# A nanobody against a Streptomyces HEAT repeat-containing protein

A tryptophan, the only one in the target chain, sits on a helix among small and charged neighbours. The target is a HEAT repeat-containing protein from Streptomyces, possibly just one domain of it, and the binder is a 121-residue nanobody.

Target sequence: MSSFFDRSRNLTVIRDVDVACTQLEQALADADPTLVPGLQHALDLLRNLPSSEEDLTTEWARGVLAAAGVDPKHEVRATKALRDAKPELSLAAAVEIAKKVAR

Starting nanobody: QVQLQESGGGVVGPGGSLRLACAFSGRTFGLLAMAWFRQTPGEERDFVAAIYRLFGSTSYGDFVEGRFTITRDNAKNTVNLQMNFLKPEDTADYYCAAILPVSGGRVKHYWGQGTQVTVSS

This is the structural model for those sequences.
Amino acid sequence: MSSFFDRSRNLTVIRDVDVACTQLEQALADADPTLVPGLQHALDLLRNLPSSEEDLTTEWARGVLAAAGVDPKHEVRATKALRDAKPELSLAAAVEIAKKVAR
Amino acid sequence: QVQLQESGGGVVGPGGSLRLACAFSGRTFGLLAMAWFRQTPGEERDFVAAIYRLFGSTSYGDFVEGRFTITRDNAKNTVNLQMNFLKPEDTADYYCAAILPVSGGRVKHYWGQGTQVTVSS
């Protein structure tokens, strides 16, 4: 059974948001004036979602550190928690991810 | 906004097994993790297990030592904790949590009301 945490499904969801924004922009361009405020509000909501530039890895790491109760600014503990949750992470990669979350 | 209800607690002998369930409902968009914590009177909550939205990833507290398994069933909107080889020191109130992002890069935990697990001879 596919889960909410399937990575390929999460990437598909991000792509679907981009397509939805494009369709809303097109609809807004030709919209009846009475629909404009609603269409603009929907577009603003979608644009305020975490950008595709916010790394999926950073979002995952926020969850890991929150569950473990680890302050992201405590680099050593954060790095350990990340590597415990994803053992294939190198030390260097885990340190860089922890630094991004701490910002 | 998120409602959580734990079930499956009870009394079991040492070495026994229990399966906890957490039914969740409400707004789960942006959910970072579902987790289990436990608490004994006079102590802070201890992290037991988490299942994360991304990468099929899970975490366990050190005391779990491979004995517990967290899984999520999206069809039933539940998160389950299979607990095997239970020891008296596993006796606690077990709490389900949903972890969601809030503004400013912060997170918020939503808690259930708990289910008691007692391991005694």
């Amino acid at each position: 059974m596919s889960s909410f945490f399937d990575r390929s499904r999460n990437l598909t969801v991000i792509r679907d948001v981009d397509v939805a924004c494009t369709q809303l922009e097109q609809a807004l361009a030709d919209a009846d004036p009475t629909l404009v405020p609603g269409l603009q509000h929907a577009l603003d909501l979608l644009r305020n979602l975490p950008s595709s530039e916010e790394d999926l890895t950073t979002e995952w790491a926020r969850g890991v550190l929150a569950a473990a109760g680890v302050d992201p600014k405590h680099e050593v503990r954060a790095t350990k928690a990340l590597r415990d949750a994803k053992p294939e992470l190198s030390l260097a990669a885990a340190v860089e991810i922890a630094k991004k979350v701490a910002r | 906004q998120v409602q959580l209800q734990e079930s499956g607690g009870g009394v079991v002998g040492p070495g026994g097994s229990l399966r906890l369930a957490c039914a969740f409902s409400g707004r789960t968009f942006g959910l970072l993790a579902m987790a289990w914590f436990r608490q004994t009177p006079g102590e802070e909550r201890d992290f037991v297990a988490a299942i994360y939205r991304l990468f099929g990833s899970t975490s366990y507290g050190d005391f779990v030592e491979g004995r517990f398994t967290i899984t999520r069933d999206n069809a039933k909107n539940t998160v389950n904790l299979q607990m095997n080889f239970l020891k008296p020191e596993d006796t606690a109130d077990y709490y389900c949590a949903a972890i969601l992002p809030v503004s400013g890069g912060r997170v918020k935990h939503y808690w259930g009301q708990g289910t008691q697990v007692t391991v005694s001879s």

Numbering runs sequentially along each chain rather than by an antibody scheme. Every structure and outcome here reflects a prediction model's view of the interface, not a laboratory measurement.

The tryptophan is target Trp60. At the start, the binder's CDR2 gathers around it, CDR1 meets target Glu59, Arg62 and Gly63, and CDR3 covers target Ala66 and Ala67. Each variant is compared with the parent, the best design so far, and all swaps are in the binder.

## The face of the Trp60 helix

In L32F/Y52F, binder Leu32 starts against target Glu59, Arg62 and Gly63, and binder Tyr52 against target Trp60, Gly63, Val64 and Ala67. The variant's predicted affinity sinks far below the parent's. No reliable binding mode emerges. A ring at 32 may be too bulky so near the helix backbone, or the hydroxyl at 52 may matter.

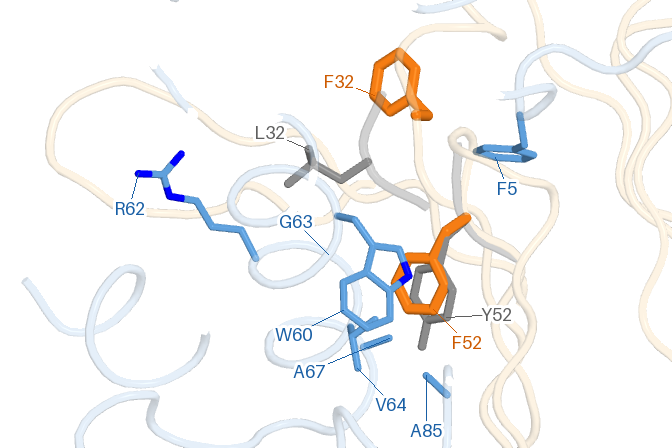
L32F/Y52F laid onto the parent's pose near target Trp60, Arg62 and Gly63, with old side chains gray, new ones orange and target residues blue. Each close-up shows one of several predicted models, with close polar atoms joined by dashes; the discussion ignores those that don't recur across predictions.

S57R/V107T replaces a serine that hydrogen bonds to target Trp60 and a valine touching target Ala66. This variant is predicted to be a much weaker binder than the parent. The model cannot place it confidently. Arginine is far longer than serine and probably cannot make the same close bond, though the swaps are not separated.

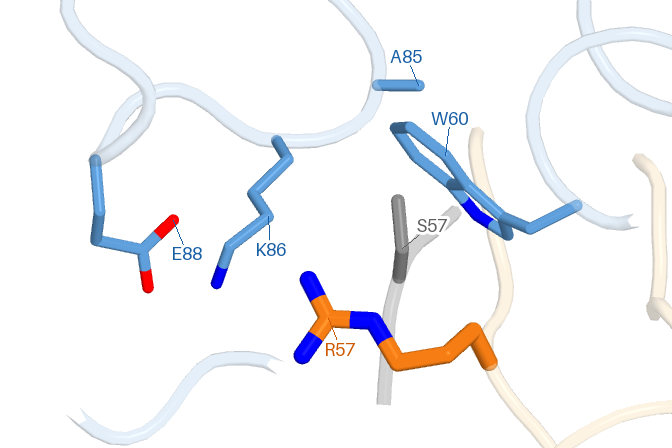
S57R with target Trp60, Ala85, Lys86 and Glu88.

L32Y/I99V changes Leu32, against target Glu59, Arg62 and Gly63, and shortens Ile99, which covers target Ala66 and Ala67. My read of the prediction is a large loss in affinity. Again the complex is uncertain. Both rings tried at 32 accompany this result, suggesting crowding, but valine may also leave a gap over the alanines.

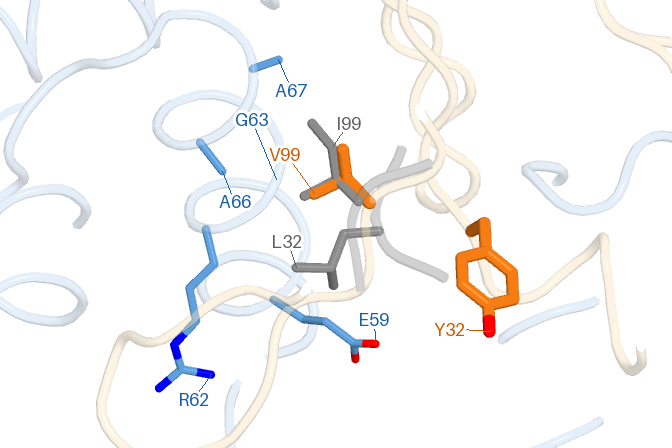
L32Y/I99V laid onto the parent's pose, with target Glu59, Arg62, Gly63, Ala66 and Ala67.

## The edges of CDR1 and CDR3

F29L/P101S alters Phe29, which only grazes target Leu49, and Pro101, which has no consistent contact. The binder bearing these swaps outperforms the parent in the prediction and becomes the new parent. Leu29 settles against target Leu49, Ser101 brushes target Glu59 and Arg62, and binder Phe55 picks up target Phe4. Leucine may fit its greasy neighbour better, while serine offers a hydroxyl to a charged patch; either could account for the gain.

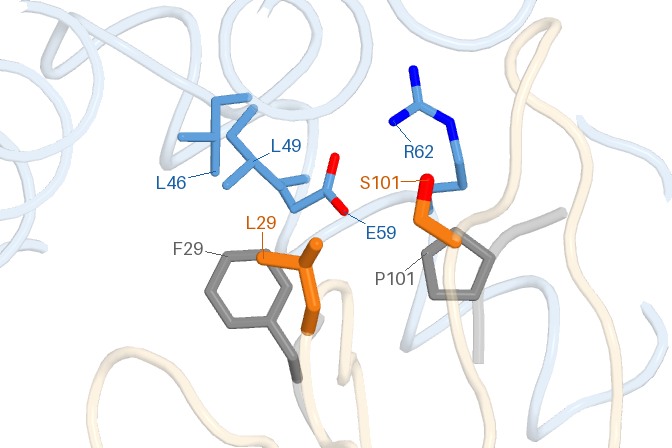
F29L/P101S with target Leu46, Leu49, Glu59 and Arg62.

## CDR2 and its neighbours

In G56I/S59E, binder Gly56 has no lasting contact and binder Ser59 lightly touches target Val64 and Ala85. Predicted affinity falls far below the parent's. No dependable pose is found. Glutamate at 59 would bring charge toward a nonpolar patch and the acidic target Asp84, and a branched residue at 56 could strain the loop.

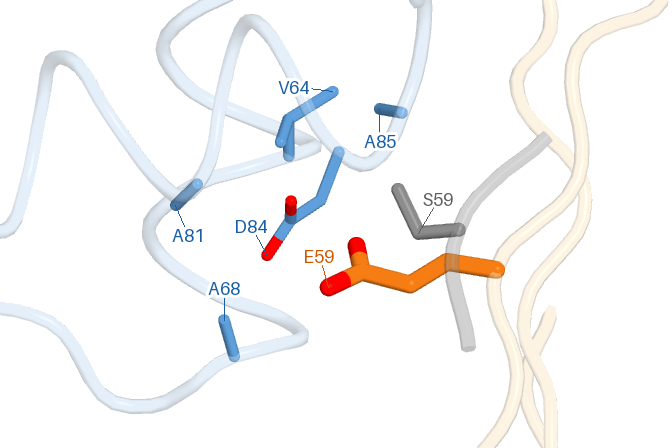
S59E with target Val64, Ala68, Ala81, Asp84 and Ala85.

Y52D/H109V removes the ring spanning target Trp60, Gly63, Val64 and Ala67, along with a histidine resting on target Ala66. The variant is modelled as a much weaker binder. Its placement is unresolved. Aspartate would trade a broad contact for a charge on an uncharged surface, which seems costly, although valine may contribute.

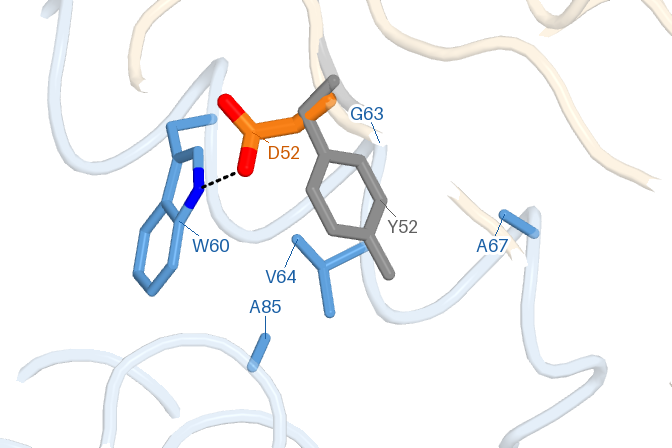
Y52D with target Trp60, Gly63, Val64 and Ala67.

R53L/G56E changes two residues without stable contacts in this parent, although Arg53 formed a salt bridge with target Glu59 in the starting design. The prediction reads as no real difference, so the parent stays. Neither new side chain engages the target, but the pose shifts. Binder Ser57 gains contact with target Trp60 and a hydrogen bond to the backbone of target Ala85, and the backbone of binder Gly105 bonds to target Arg62. Binder Phe55 loses target Phe5, and binder Asp62 leaves the like-charged target Asp84. These changes may roughly cancel.

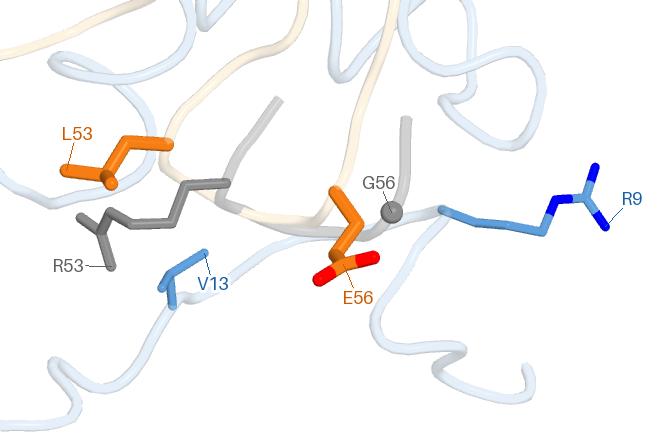
R53L/G56E with target Arg9 and Val13.

L32I/F55Y alters Leu32, on target Glu59, Arg62 and Gly63, and Phe55, which touches target Phe4, Phe5, Leu56 and Trp60. This binder underperforms the parent by a wide predicted margin. In a shifted pose, Ile32 keeps only Gly63, and Tyr55 leaves its hydrophobic partners to hydrogen bond with target Lys86. Binder Tyr52 loses Trp60 and Gly63, and binder Leu29 loses Leu49. New contacts, including framework ones to target Ala68 and Gly69, apparently cannot repay those losses.

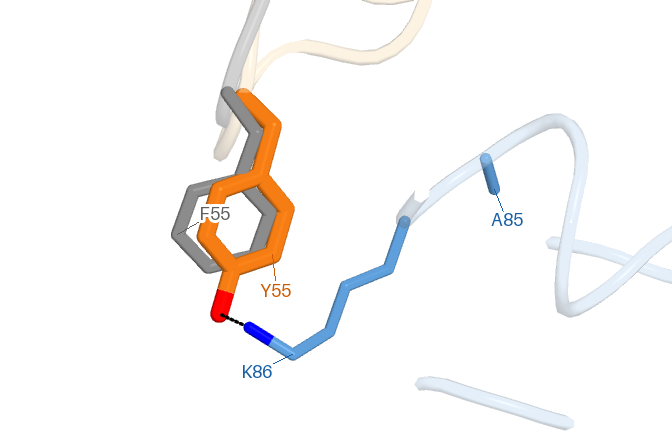
F55Y with target Ala85 and Lys86, the parent laid onto the variant's pose.

L54M/G56E replaces Leu54, which lies on target Leu56, Glu59 and Trp60, and the noncontacting Gly56. Predicted affinity stays about level, and the parent is kept. Met54 holds Leu56 and Trp60 but drops Glu59, while Glu56 again finds no partner. Methionine seems an adequate hydrophobic substitute, and position 56 apparently does not require glycine.

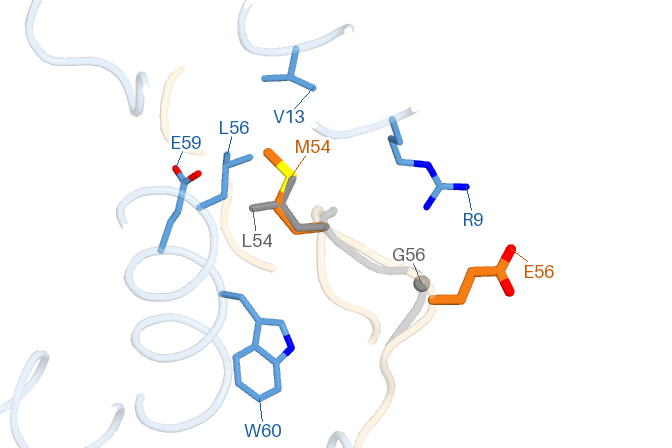
L54M/G56E with target Arg9, Val13, Leu56, Glu59 and Trp60.

## Around target Glu59 and Arg62

L29F/L32E restores phenylalanine where Leu29 meets target Leu49 and puts an acid where Leu32 meets target Glu59, Arg62 and Gly63. The variant is expected to bind much more weakly than the parent. No convincing complex forms. Since the starting design docked with Phe29, I suspect Glu32, which would bury a charge near target Glu59 despite the chance of pairing with Arg62.

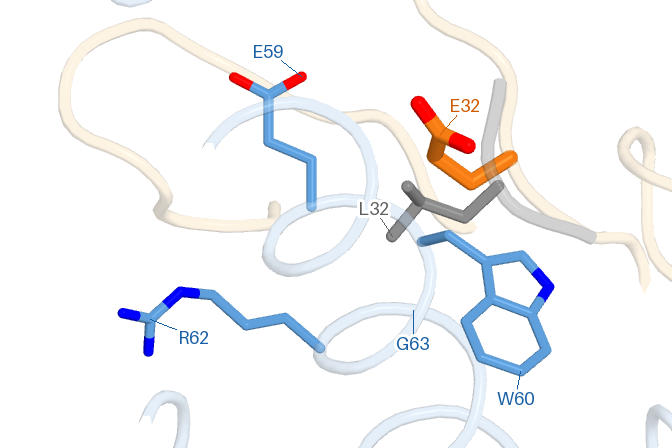
L32E with target Glu59, Trp60, Arg62 and Gly63.

L54Y/V107T changes Leu54, on target Leu56, Glu59 and Trp60, and Val107, now against target Arg62 and Ala66. Here I read a predicted gain in affinity, and both swaps carry forward. Each new side chain keeps its predecessor's partners. Binder Ser57 adds contact with Trp60 and bonds to the target Ala85 backbone, the binder Gly105 backbone bonds to Arg62, and binder Asp62 moves away from target Asp84.

Those same changes accompanied R53L/G56E without a net benefit, so they are probably not the whole explanation. Tyrosine's broader surface, or threonine's polarity beside arginine, may help. Accepting Thr107 here also points to Arg57 as the earlier problem in S57R/V107T.

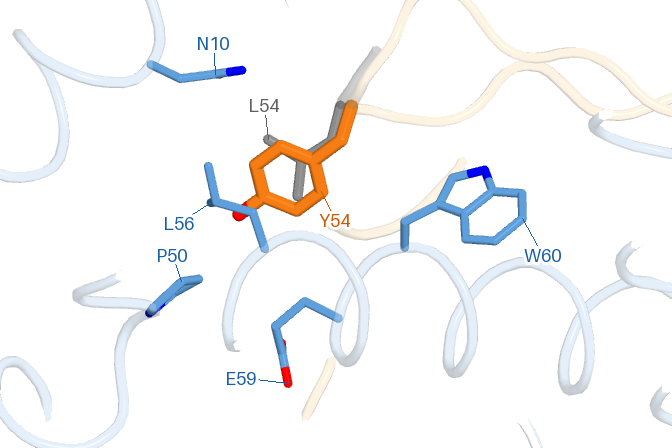
L54Y with target Asn10, Pro50, Leu56, Glu59 and Trp60.

Y54F/T107P strips the hydroxyl from Tyr54, on target Leu56, Glu59 and Trp60, and replaces Thr107, on target Arg62 and Ala66. The resulting binder underperforms the parent in the model. Phe54 exchanges Trp60 for target Pro50, Pro107 keeps only Ala66, and the Gly105 bond to Arg62 disappears. Proline may constrain CDR3 awkwardly, and the ring's drift from Trp60 could add to the loss.

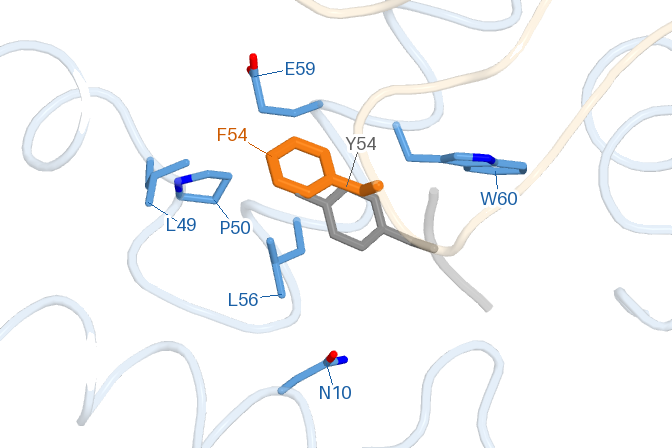
Y54F with target Pro50, Leu56, Glu59 and Trp60.

## Target Ala66 and the Leu49 flank

M34I/H109F changes Met34, which makes no regular contact, and His109, which lies on target Ala66. Predicted affinity rises above the parent's, making this the new parent. Phe109 stays on Ala66, and Ile34 remains off the target. The contacts alone do not explain the gain. A nonpolar ring may suit alanine's methyl group better, or isoleucine may steady the binder internally.

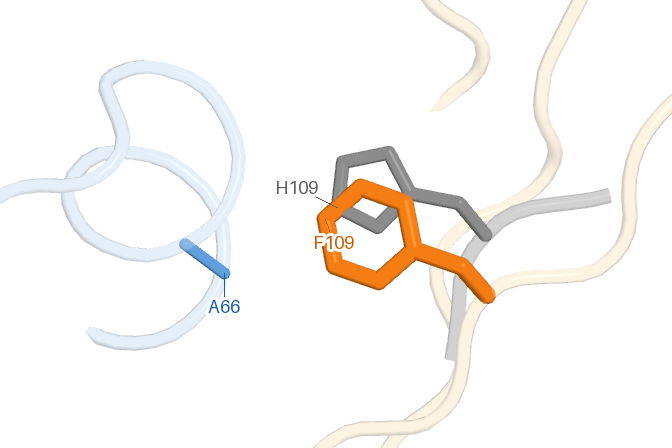
H109F with target Ala66.

L29T/Y52N puts smaller, polar residues in place of Leu29, now touching target Leu45 and Leu49, and Tyr52, across target Trp60, Gly63, Val64 and Ala67. This is a weaker predicted binder than the parent. Thr29 loses both leucines. Asn52 touches only Trp60, hydrogen bonding to its backbone. Binder Phe47 gains target Ala68, but binder Ser101 loses the hydrogen bond it has by now formed with target Glu59. The lost hydrophobic coverage probably outweighs the additions.

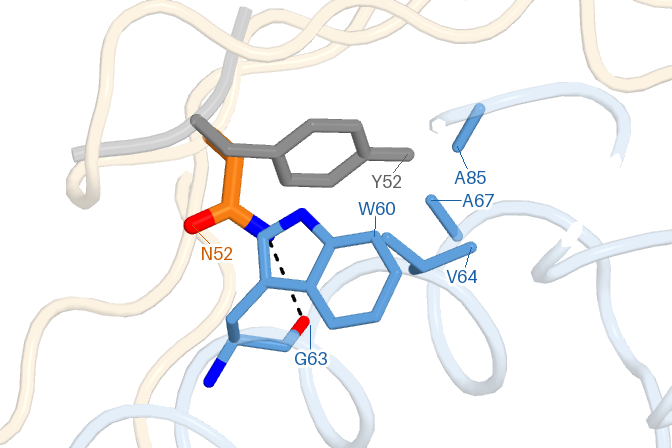
Y52N with target Trp60, Gly63, Val64 and Ala67.

F55I/F109Y alters Phe55, which in this parent lies among target Thr57, Trp60 and Lys86, and Phe109, on target Ala66. My read is a loss in predicted affinity. Ile55 reaches only Trp60. Tyr109 keeps Ala66 and hydrogen bonds to its backbone, and binder Phe24 gains target Phe4. The reduced coverage at 55 is the likelier cause, though a hydroxyl at 109 also pays a price for shedding water.

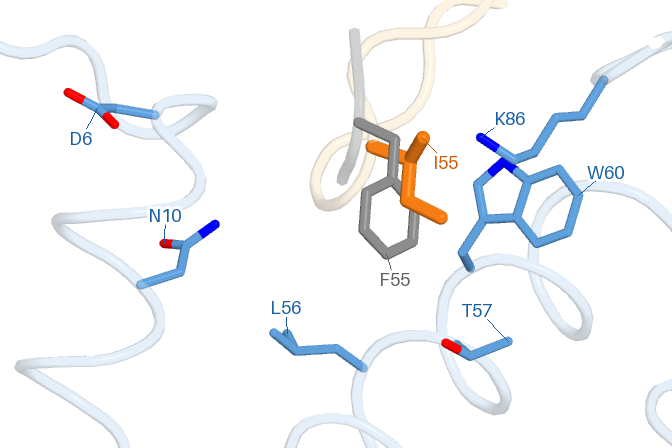
F55I with target Leu56, Thr57, Trp60 and Lys86.

L29F/G30M enlarges Leu29, on target Leu45 and Leu49, and Gly30, which just skims Leu49. The variant performs much like the parent in the prediction and is not adopted. Phe29 touches target Leu46 and Leu49, Met30 reaches target Asn48 and Leu49, and binder Ile51, Arg53 and Arg72 meet target Phe4 or Phe5. This flank seems to accommodate different hydrophobic arrangements without rewarding extra contact.

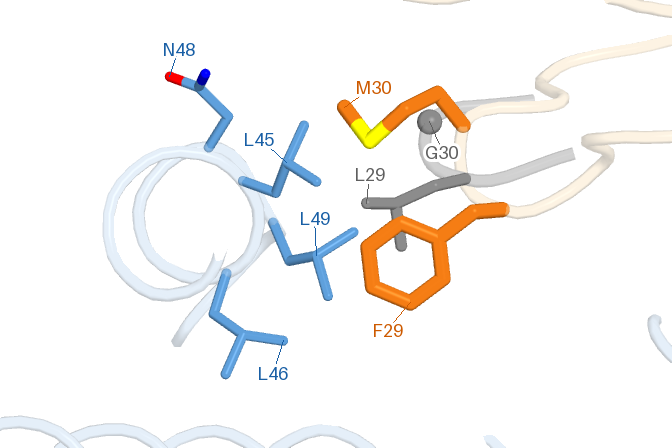
L29F/G30M with target Leu45, Leu46, Asn48 and Leu49.

## The assembled interface

The best design is the M34I/H109F variant, carrying F29L/M34I/L54Y/P101S/V107T/H109F relative to the start. Its predicted binding is far better than the starting nanobody's, though the modelled interface is only moderately confident.

Final nanobody: QVQLQESGGGVVGPGGSLRLACAFSGRTLGLLAIAWFRQTPGEERDFVAAIYRYFGSTSYGDFVEGRFTITRDNAKNTVNLQMNFLKPEDTADYYCAAILSVSGGRTKFYWGQGTQVTVSS

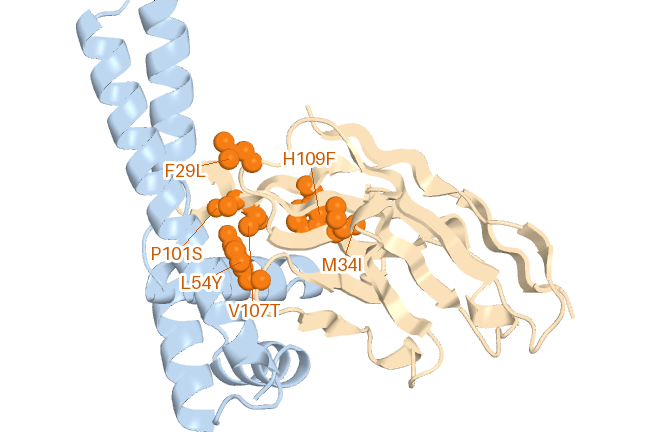
The final complex, with the target pale blue, the binder pale orange and side chains that differ from the start as orange spheres.

## What this target wants

Because the swaps came in pairs, individual preferences remain inferences. The predictions favor aromatic coverage of target Trp60 by binder Tyr52, Tyr54 and Phe55, with a small hydrogen-bonding serine at 57. They favor leucine at 32 over target Gly63, since every variant changing it fares much worse, and a hydrophobic residue at 29 against target Leu49.

Target Ala66 and Ala67 suit nonpolar partners, supplied by binder Ile99, Phe109 and the framework's Phe37 and Phe47. Target Glu59 and Arg62 are met by small polar groups: binder Ser101, Thr107 and the Gly105 backbone.

The predictions argue against rings or an acid at 32, small polar residues at 52, arginine at 57, glutamate at 59 and proline at 107. Above all, they disfavor giving up broad contact around Trp60 in exchange for an isolated hydrogen bond.